# Mutating a helical minibinder against Brachionus profilin

A tyrosine on a helix near the C terminus of Brachionus profilin, an actin-binding protein, was the landmark of this site. The surrounding surface combined that helix with one near the N terminus, mixing nonpolar patches with charged side chains.

Target sequence: MSWQGYVETLMATKSLTACGIFGHDGSVWATSQGFPMTAESIRQVVSSTLDSSKAASGVTVGNERYILVRGDPGVSVVLKKGQSGIVACRSAQCCIIALHDQTIKSEIALTHVGKIIDYLTKHGY

Starting binder, 65 residues: MSEFSEEYERMLKRIFRRAAEGESEEDLEEFFPLLLELLANSPEVRRALERFFEEILRERRRRRQ

Predicted complex (target, then binder):
Amino acid sequence: MSWQGYVETLMATKSLTACGIFGHDGSVWATSQGFPMTAESIRQVVSSTLDSSKAASGVTVGNERYILVRGDPGVSVVLKKGQSGIVACRSAQCCIIALHDQTIKSEIALTHVGKIIDYLTKHGY
Amino acid sequence: MSEFSEEYERMLKRIFRRAAEGESEEDLEEFFPLLLELLANSPEVRRALERFFEEILRERRRRRQ
């Protein structure tokens, strides 16, 4: 229930089309309605926050391929398809993955995700 | 269409209450500035979030009576 509250908070920023919170093994803690990624793609993005080479060939969501444009090892990744993107940031115990469209830049989406990650980190997650 | 401020306020109140579930008063006081930073994009939204926080604190203090 509290995990879902963080997802809803992120969606309320109006900057994301979807987001979710996952364990480092890819287990689902919470997602927005209709979260579009498969278990395989979730695991790929989660692992790429530790080692961005895991996303070097890109990440597929539906029939759309997102290309890695930034990796900060042990912290975060940004992938893009045109002006749409996937951003993800990890904490000690979990990872937040968020998708956005052309209405905002990836930097803004990652900033929002990062603030939630910082809060979770302060509370031992 | 739907009234923007009223519908959005209900959504914000729901989000705040759900995110605050199981939190201590100290943790809730830490979480509120985060909500303001992420969501308070206008004076109206800021005042709504401040009201929700005060309501939750009053409700908790009443239960201790």

Nothing here was assayed: the structures were computed, and each outcome rested on how the modelled interface scored.

At the start, the binder's first helix lay along profilin's Glu8, Ala12 and Lys14. Its second helix spanned target Tyr6, Thr9, Ala12 and Thr13 on one side and His112, Lys115, Ile116 and Tyr119 on the other. Each mutant was made from, and compared with, the best design so far, called the incumbent. Headings refer to binder residues.

## Tyrosine 8 to leucine, isoleucine 15 to lysine

This first-helix mutant scored below the starting design, which was kept. Tyr8 had hydrogen-bonded to the backbone of profilin's Ala12 and rested against Lys14, while Ile15 had leaned on target Glu8. Leucine lacks the hydroxyl for such a bond, but the mutant could not be placed reliably, so the cause remained open.

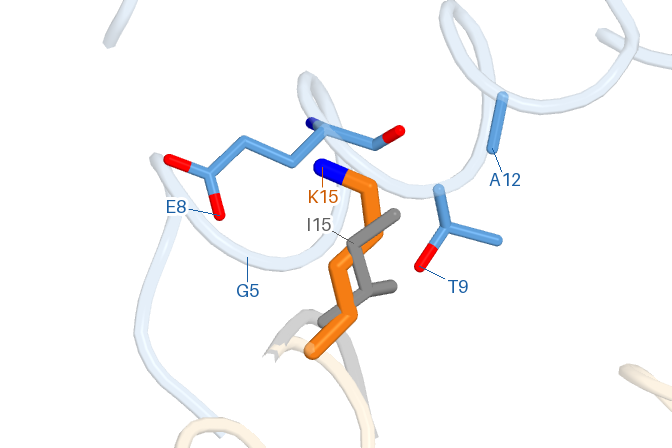
Isoleucine 15 to lysine near target Gly5, Glu8, Thr9 and Ala12, with the old side chain gray, the new one orange and target residues blue. Dashes in these pictures mark polar contacts in a single prediction; only those that persist from model to model count as bonds in the text.

## Arginine 18 to glutamine, alanine 19 to glycine

These first-helix mutations were predicted to be neutral and were not kept. Arg18's salt bridge with target Glu8 gave way to faint contact with Gly5 and Glu8, suggesting that the bridge was dispensable. The new glycine grazed target Met1, and binder Phe31 lost its contact with target Tyr6.

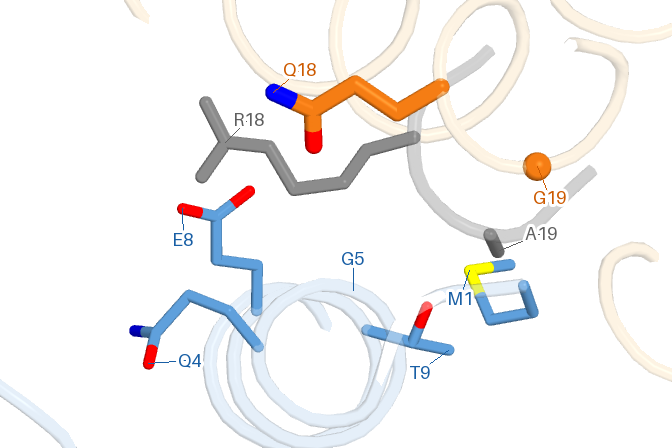
Arginine 18 to glutamine and alanine 19 to glycine, near target Met1, Gly5 and Glu8.

## Phenylalanine 16 to methionine

The mutant outperformed the starting design in silico and became the incumbent. Neither side chain at this first-helix position touched profilin consistently, so the contacts did not explain the gain.

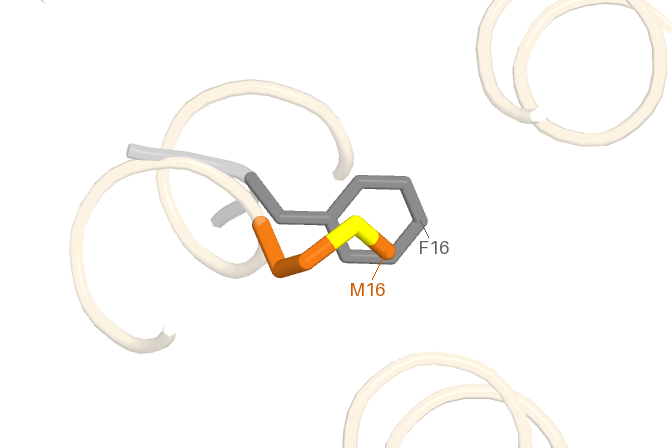
Phenylalanine 16 to methionine, with no target residue close enough to draw.

## Glutamate 21 to tyrosine, glutamate 30 to glycine

Predicted to bind worse, this pair was discarded. Loop position 21 stayed clear of the target. On the second helix, Glu30 had rested on profilin's Tyr119, formed a salt bridge with Lys122 and hydrogen-bonded to His123; glycine only brushed Tyr119. That loss, along with glycine's poor helix propensity, was the likelier cause.

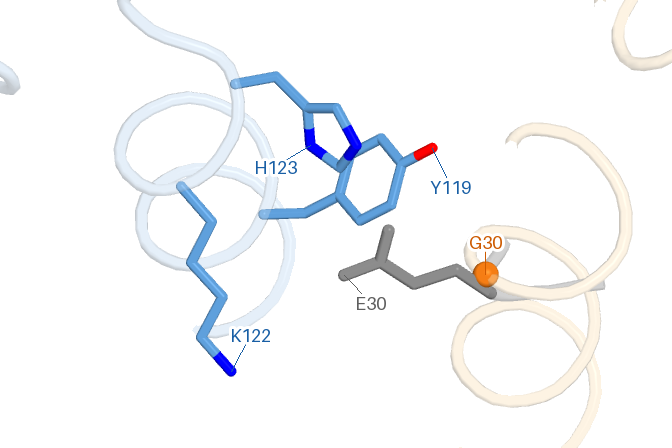
Glutamate 30 to glycine beside target Tyr119, Lys122 and His123.

## Methionine 11 to glutamine, proline 33 to glutamine, leucine 39 to phenylalanine

The triple mutant scored above the incumbent and replaced it. On the second helix, Phe39 covered target Ala12 and Thr13 as leucine had, perhaps more fully with its broad ring, while position 33 remained outside the interface. First-helix Gln11 sat more loosely against target Ala12 than methionine had. Binder Arg14 lost its salt bridge to target Glu8, and binder Leu38 its contact with Ile116. No mutation could be credited individually.

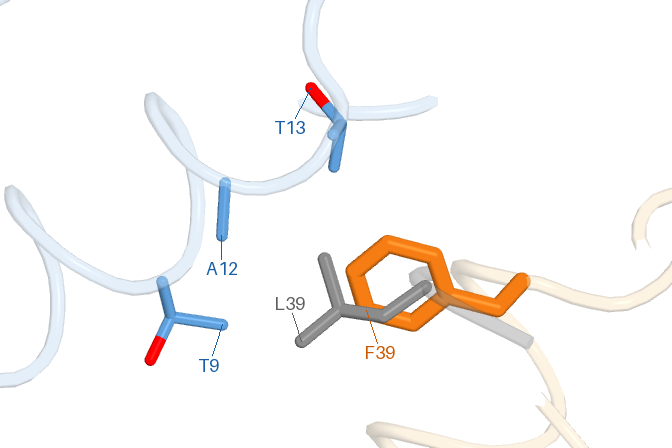
Leucine 39 to phenylalanine near target Thr9, Ala12 and Thr13.

## Leucine 57 to methionine

This third-helix mutant scored level with the incumbent and was set aside. Both residues lay away from profilin. A hydrogen bond appeared between binder Gln11 and target Lys14, with no evident benefit.

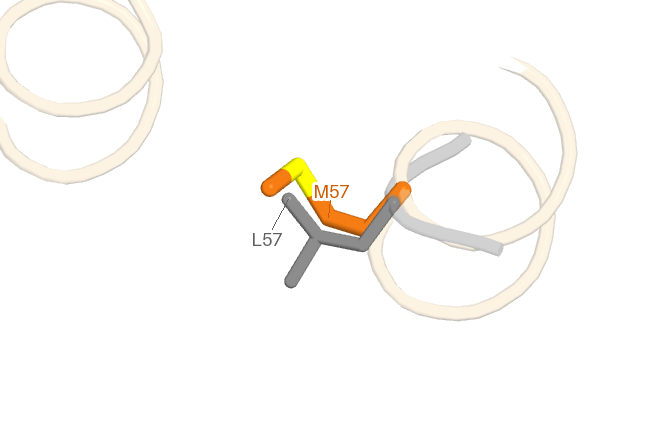
Leucine 57 to methionine, with no target residue within drawing range.

## Arginine 18 to asparagine

The mutation was predicted to be beneficial and was carried forward. Asparagine gave up the first helix's salt bridge to target Glu8 and only skimmed that residue. As with glutamine earlier, the bridge seemed unnecessary, though the contacts offered no reason for an improvement.

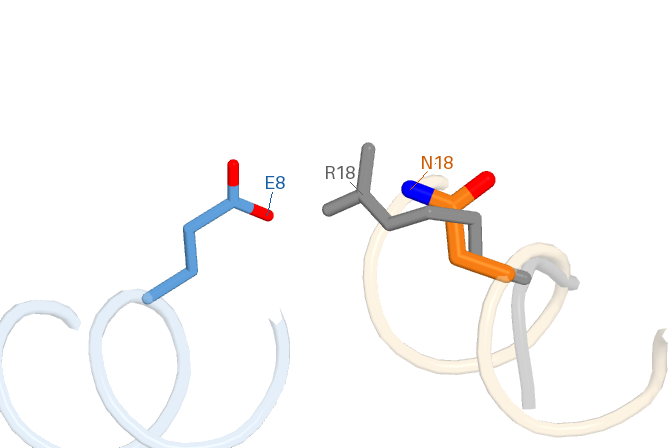
Arginine 18 to asparagine beside target Glu8.

## Glutamate 23 to phenylalanine, phenylalanine 39 to methionine

This mutant underperformed in silico, leaving the incumbent in place. Loop residue Glu23 had hydrogen-bonded to the backbone of target Met1, whereas phenylalanine lay against that residue. Met39 still covered target Ala12 and Thr13, and binder Glu37 gained a salt bridge to target Lys115. Either adding the ring at 23 or removing the one at 39 could have been responsible.

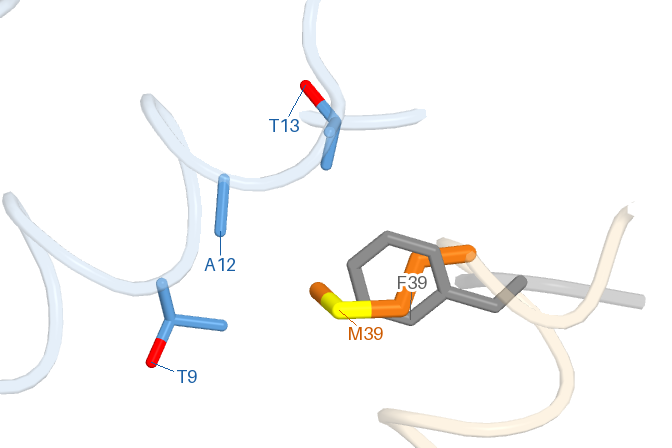
Phenylalanine 39 to methionine near target Thr9, Ala12 and Thr13.

## Tyrosine 8 to phenylalanine, phenylalanine 31 to methionine, leucine 35 to tyrosine

The mutant was predicted to bind about as well as the incumbent and was not adopted. Phe8 kept target Lys14 but lost Ala12, hydrogen bond included. On the second helix, Met31 kept target Met1 but lost Tyr6 and Tyr119. Tyr35, however, pressed against and hydrogen-bonded to target Thr9, which leucine had hardly reached. Gains and losses may have cancelled.

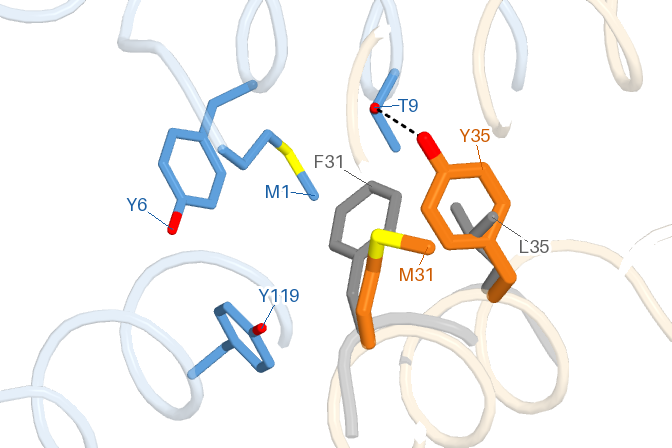
Phenylalanine 31 to methionine and leucine 35 to tyrosine, near target Met1, Tyr6, Thr9 and Tyr119.

## Glutamate 30 to glutamine, phenylalanine 31 to tryptophan, phenylalanine 39 to histidine

This second-helix mutant scored far below the incumbent and was dropped. Gln30 retained the hydrogen bond to target His123 but left Tyr119. Trp31 added target Thr9 and Ile116 to phenylalanine's contacts, while His39 largely let go of Ala12 and Thr13. A polar ring plausibly suited that methyl-bearing patch poorly, although the other mutations may have contributed.

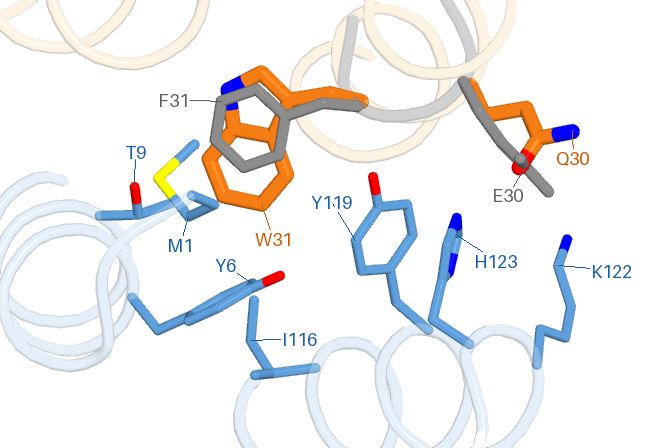
Phenylalanine 31 to tryptophan and glutamate 30 to glutamine, near target Met1, Tyr6, Tyr119 and His123.

## Tyrosine 8 to tryptophan, glutamate 30 to glutamine, phenylalanine 39 to lysine

The combination was predicted to be strongly deleterious and was rejected. The old residues had held target Ala12, Thr13, Lys14, Tyr119 and His123, but no dependable complex emerged for the mutant. A charge over the Ala12 and Thr13 patch was one possible cause.

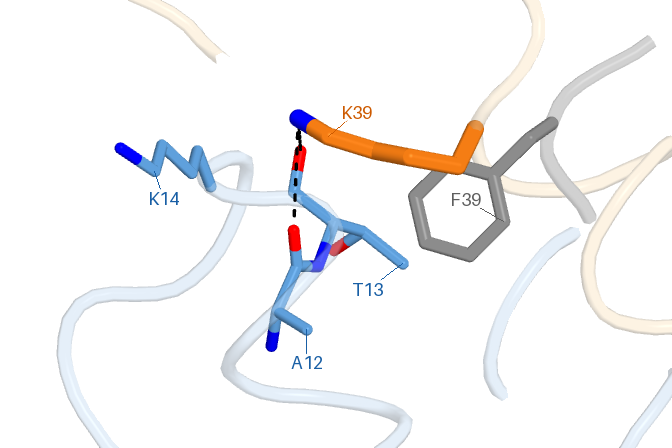
Phenylalanine 39 to lysine near target Ala12, Thr13 and Lys14.

## Glutamate 37 to tryptophan

Alone, this second-helix mutation was predicted to make binding far worse, and the incumbent stood. Glutamate had only grazed target Lys115, whereas tryptophan lay against both Thr111 and Lys115. The added contact did not explain the drop; a bulky ring may simply have suited this polar edge badly.

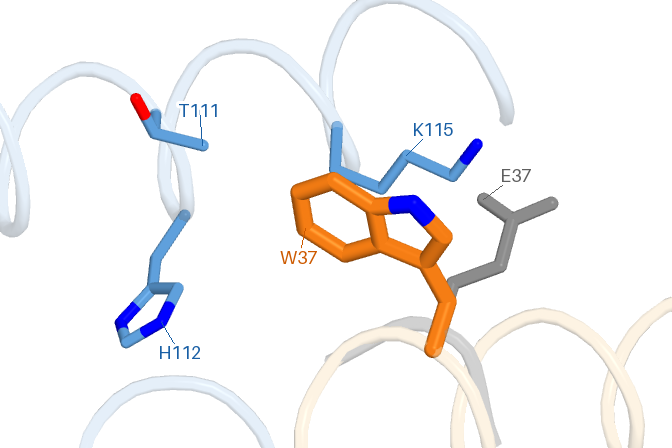
Glutamate 37 to tryptophan beside target Thr111, His112 and Lys115.

## Glutamate 3 to proline, glutamate 37 to serine

The pair performed on a par with the incumbent in silico and was not retained. Position 3, in the N-terminal loop, stayed off the target. Ser37 hydrogen-bonded to target Lys115 through its own backbone, suggesting that the acidic side chain was not required there.

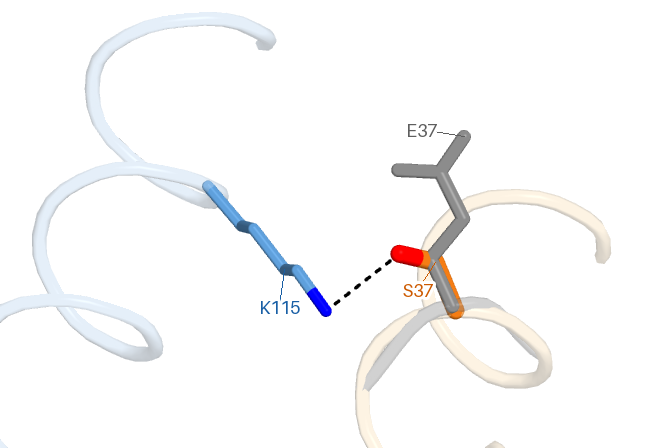
Glutamate 37 to serine beside target Lys115.

## Serine 5 to threonine, alanine 40 to glutamate

Predicted to bind better, this loop mutant became the incumbent. Neither Ser5 nor Thr5 engaged profilin. Ala40 had also made no lasting contact, but Glu40, just past the second helix, formed a salt bridge with target Lys115, and the backbone of binder Glu37 bonded to the same lysine. This charge pairing was the likely source of the gain, though it was not tested alone.

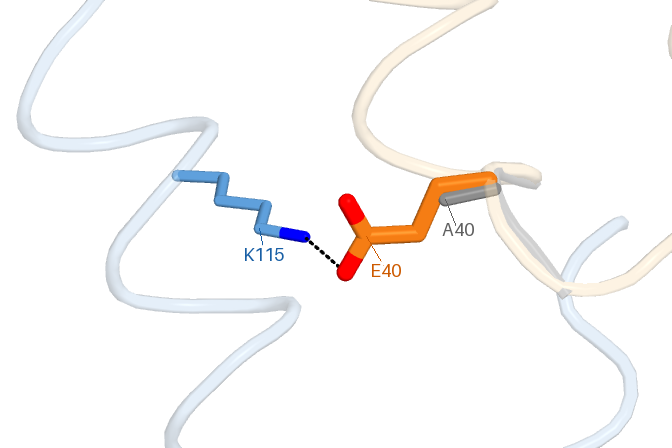
Alanine 40 to glutamate beside target Lys115.

## Tyrosine 8 to glutamate, isoleucine 15 to histidine, glutamate 30 to threonine

The mutant underperformed by a wide margin in silico and was discarded. Binder Glu8 formed a salt bridge with target Lys14 but gave up tyrosine's hold on Ala12. His15 met target Gly5 instead of Glu8, and Thr30 traded the hydrogen bond to target His123 for contact with Tyr119. Binder Glu23 also lost its bond to target Met1. The new bridge apparently could not offset these changes.

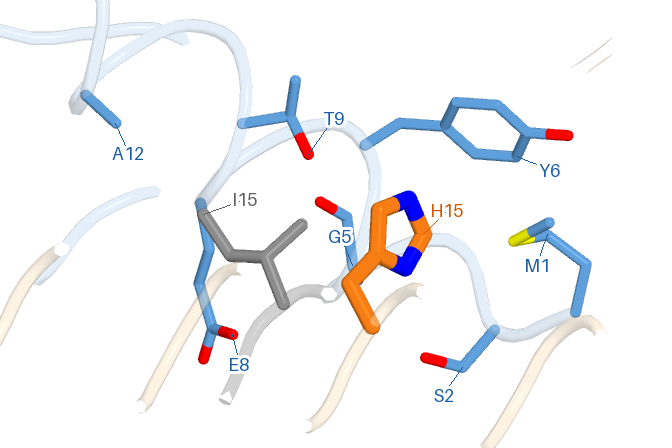
Isoleucine 15 to histidine near target Gly5, Glu8, Thr9 and Ala12.

## Glutamate 30 to lysine, glutamate 37 to glycine, glutamate 40 to glycine

These mutations were together predicted to be deleterious and were not kept. Lys30 rested against target His123 without glutamate's hydrogen bond, and the glycines lost the backbone bond and salt bridge to target Lys115. Removing acids from a face bordered by lysines probably outweighed gains elsewhere, including a restored bridge from binder Arg14 to target Glu8.

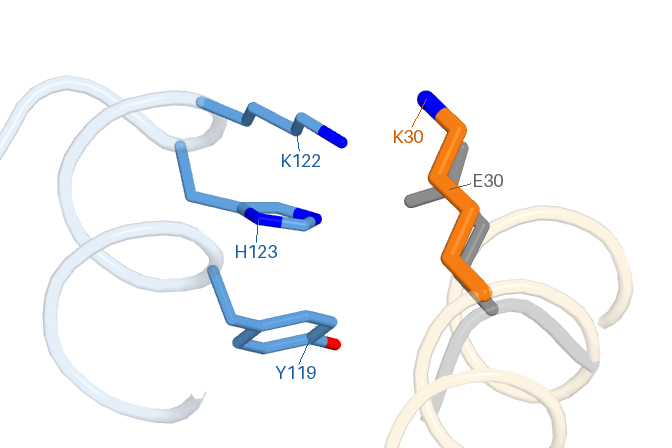
Glutamate 30 to lysine near target Tyr119, Lys122 and His123.

## Glutamate 23 to glutamine, glutamate 25 to aspartate, aspartate 27 to glutamate

This conservative mutant scored above the incumbent and succeeded it. Gln23 gave up the loop's hydrogen bond to target Met1, keeping only slight contact. On the second helix, position 25 remained clear of profilin and position 27 still just brushed target Tyr119. The contacts left the gain unexplained.

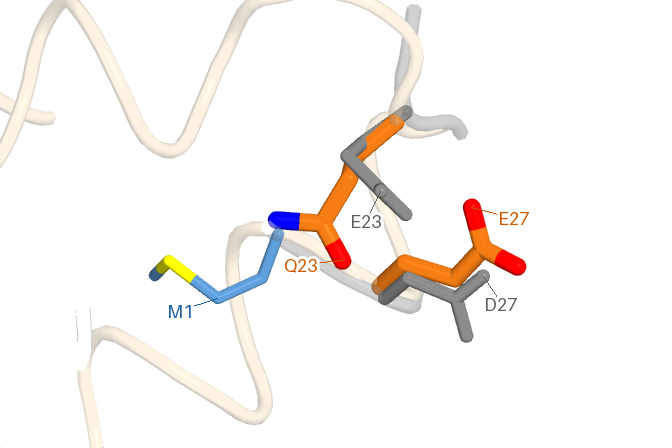
Glutamate 23 to glutamine and aspartate 27 to glutamate, with target Met1.

## Phenylalanine 39 to asparagine

The mutant was predicted to bind far worse and was rejected. Phenylalanine had covered target Ala12 and Thr13, while the short, polar asparagine made no lasting contact. This mutation isolated position 39 and, in keeping with the histidine and lysine mutants, suggested that the patch needed a sizeable hydrophobic partner.

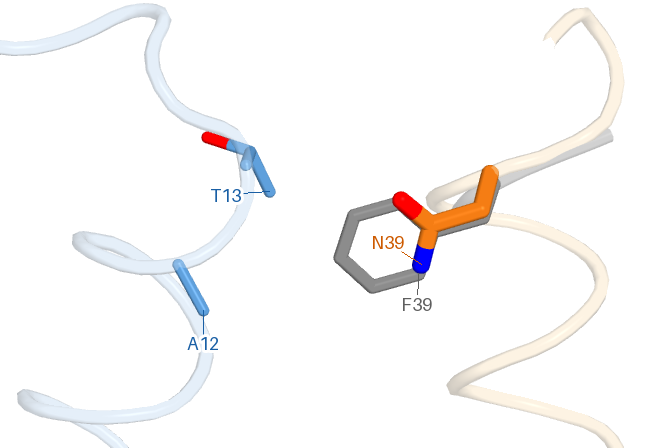
Phenylalanine 39 to asparagine near target Ala12 and Thr13.

## Glutamine 23 to tyrosine

This loop mutant scored below the incumbent, which was retained. Where glutamine had skimmed target Met1, tyrosine lay against it and hydrogen-bonded to target Tyr6, but binder Ala19 lost its own contact with Met1. Together with the phenylalanine mutant, this suggested that aromatic bulk was unwelcome here.

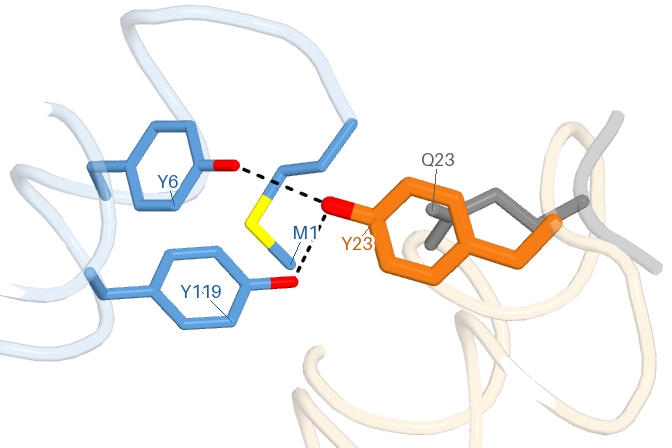
Glutamine 23 to tyrosine near target Met1, Tyr6 and Tyr119.

## The final design

The best design scored far above the start and had a confidently predicted interface. It carried Thr5, Gln11, Met16, Asn18, Gln23, Asp25, Glu27, Gln33, Phe39 and Glu40.

Final sequence: MSEFTEEYERQLKRIMRNAAEGQSDEELEEFFQLLLELFENSPEVRRALERFFEEILRERRRRRQ

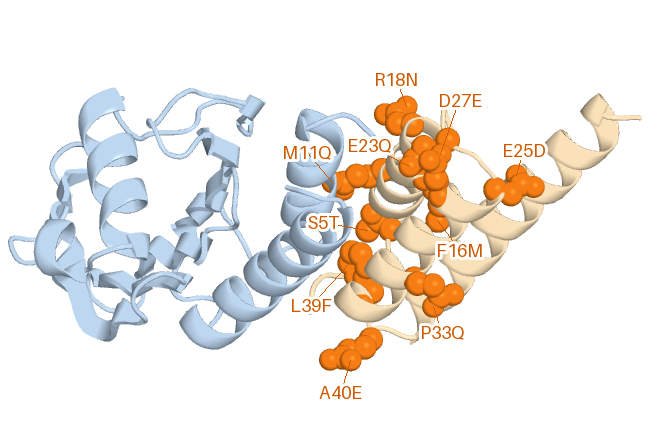
The final complex, with the target pale blue, the binder pale orange and side chains that differ from the start as orange spheres.

## What the predictions favored

The predictions favored a hydrophobic stripe along the binder's second helix: Phe31 against target Met1, Tyr6 and Tyr119, Leu34 against Lys115, Ile116 and Tyr119, Leu38 against His112 and Lys115, and Phe39 over Ala12 and Thr13. The evidence was clearest for a large hydrophobic residue at 39; positions 34 and 38 were never varied.

Acids suited the stripe's edges, with binder Glu40 pairing with target Lys115 and Glu30 bonding to His123. Every mutant that replaced Glu30 scored lower, though none changed it alone. On the first helix, Ala19 met target Met1, Ile15 rested on Glu8, and Tyr8 held Ala12 and Lys14. Phenylalanine at 8 was tolerated in one combination, and salt bridges to target Glu8 appeared optional.

The predictions argued against polar or charged residues at binder position 39, tryptophan at 37 and aromatic rings at 23. At 23 and 37, more contact with profilin came with worse predicted binding.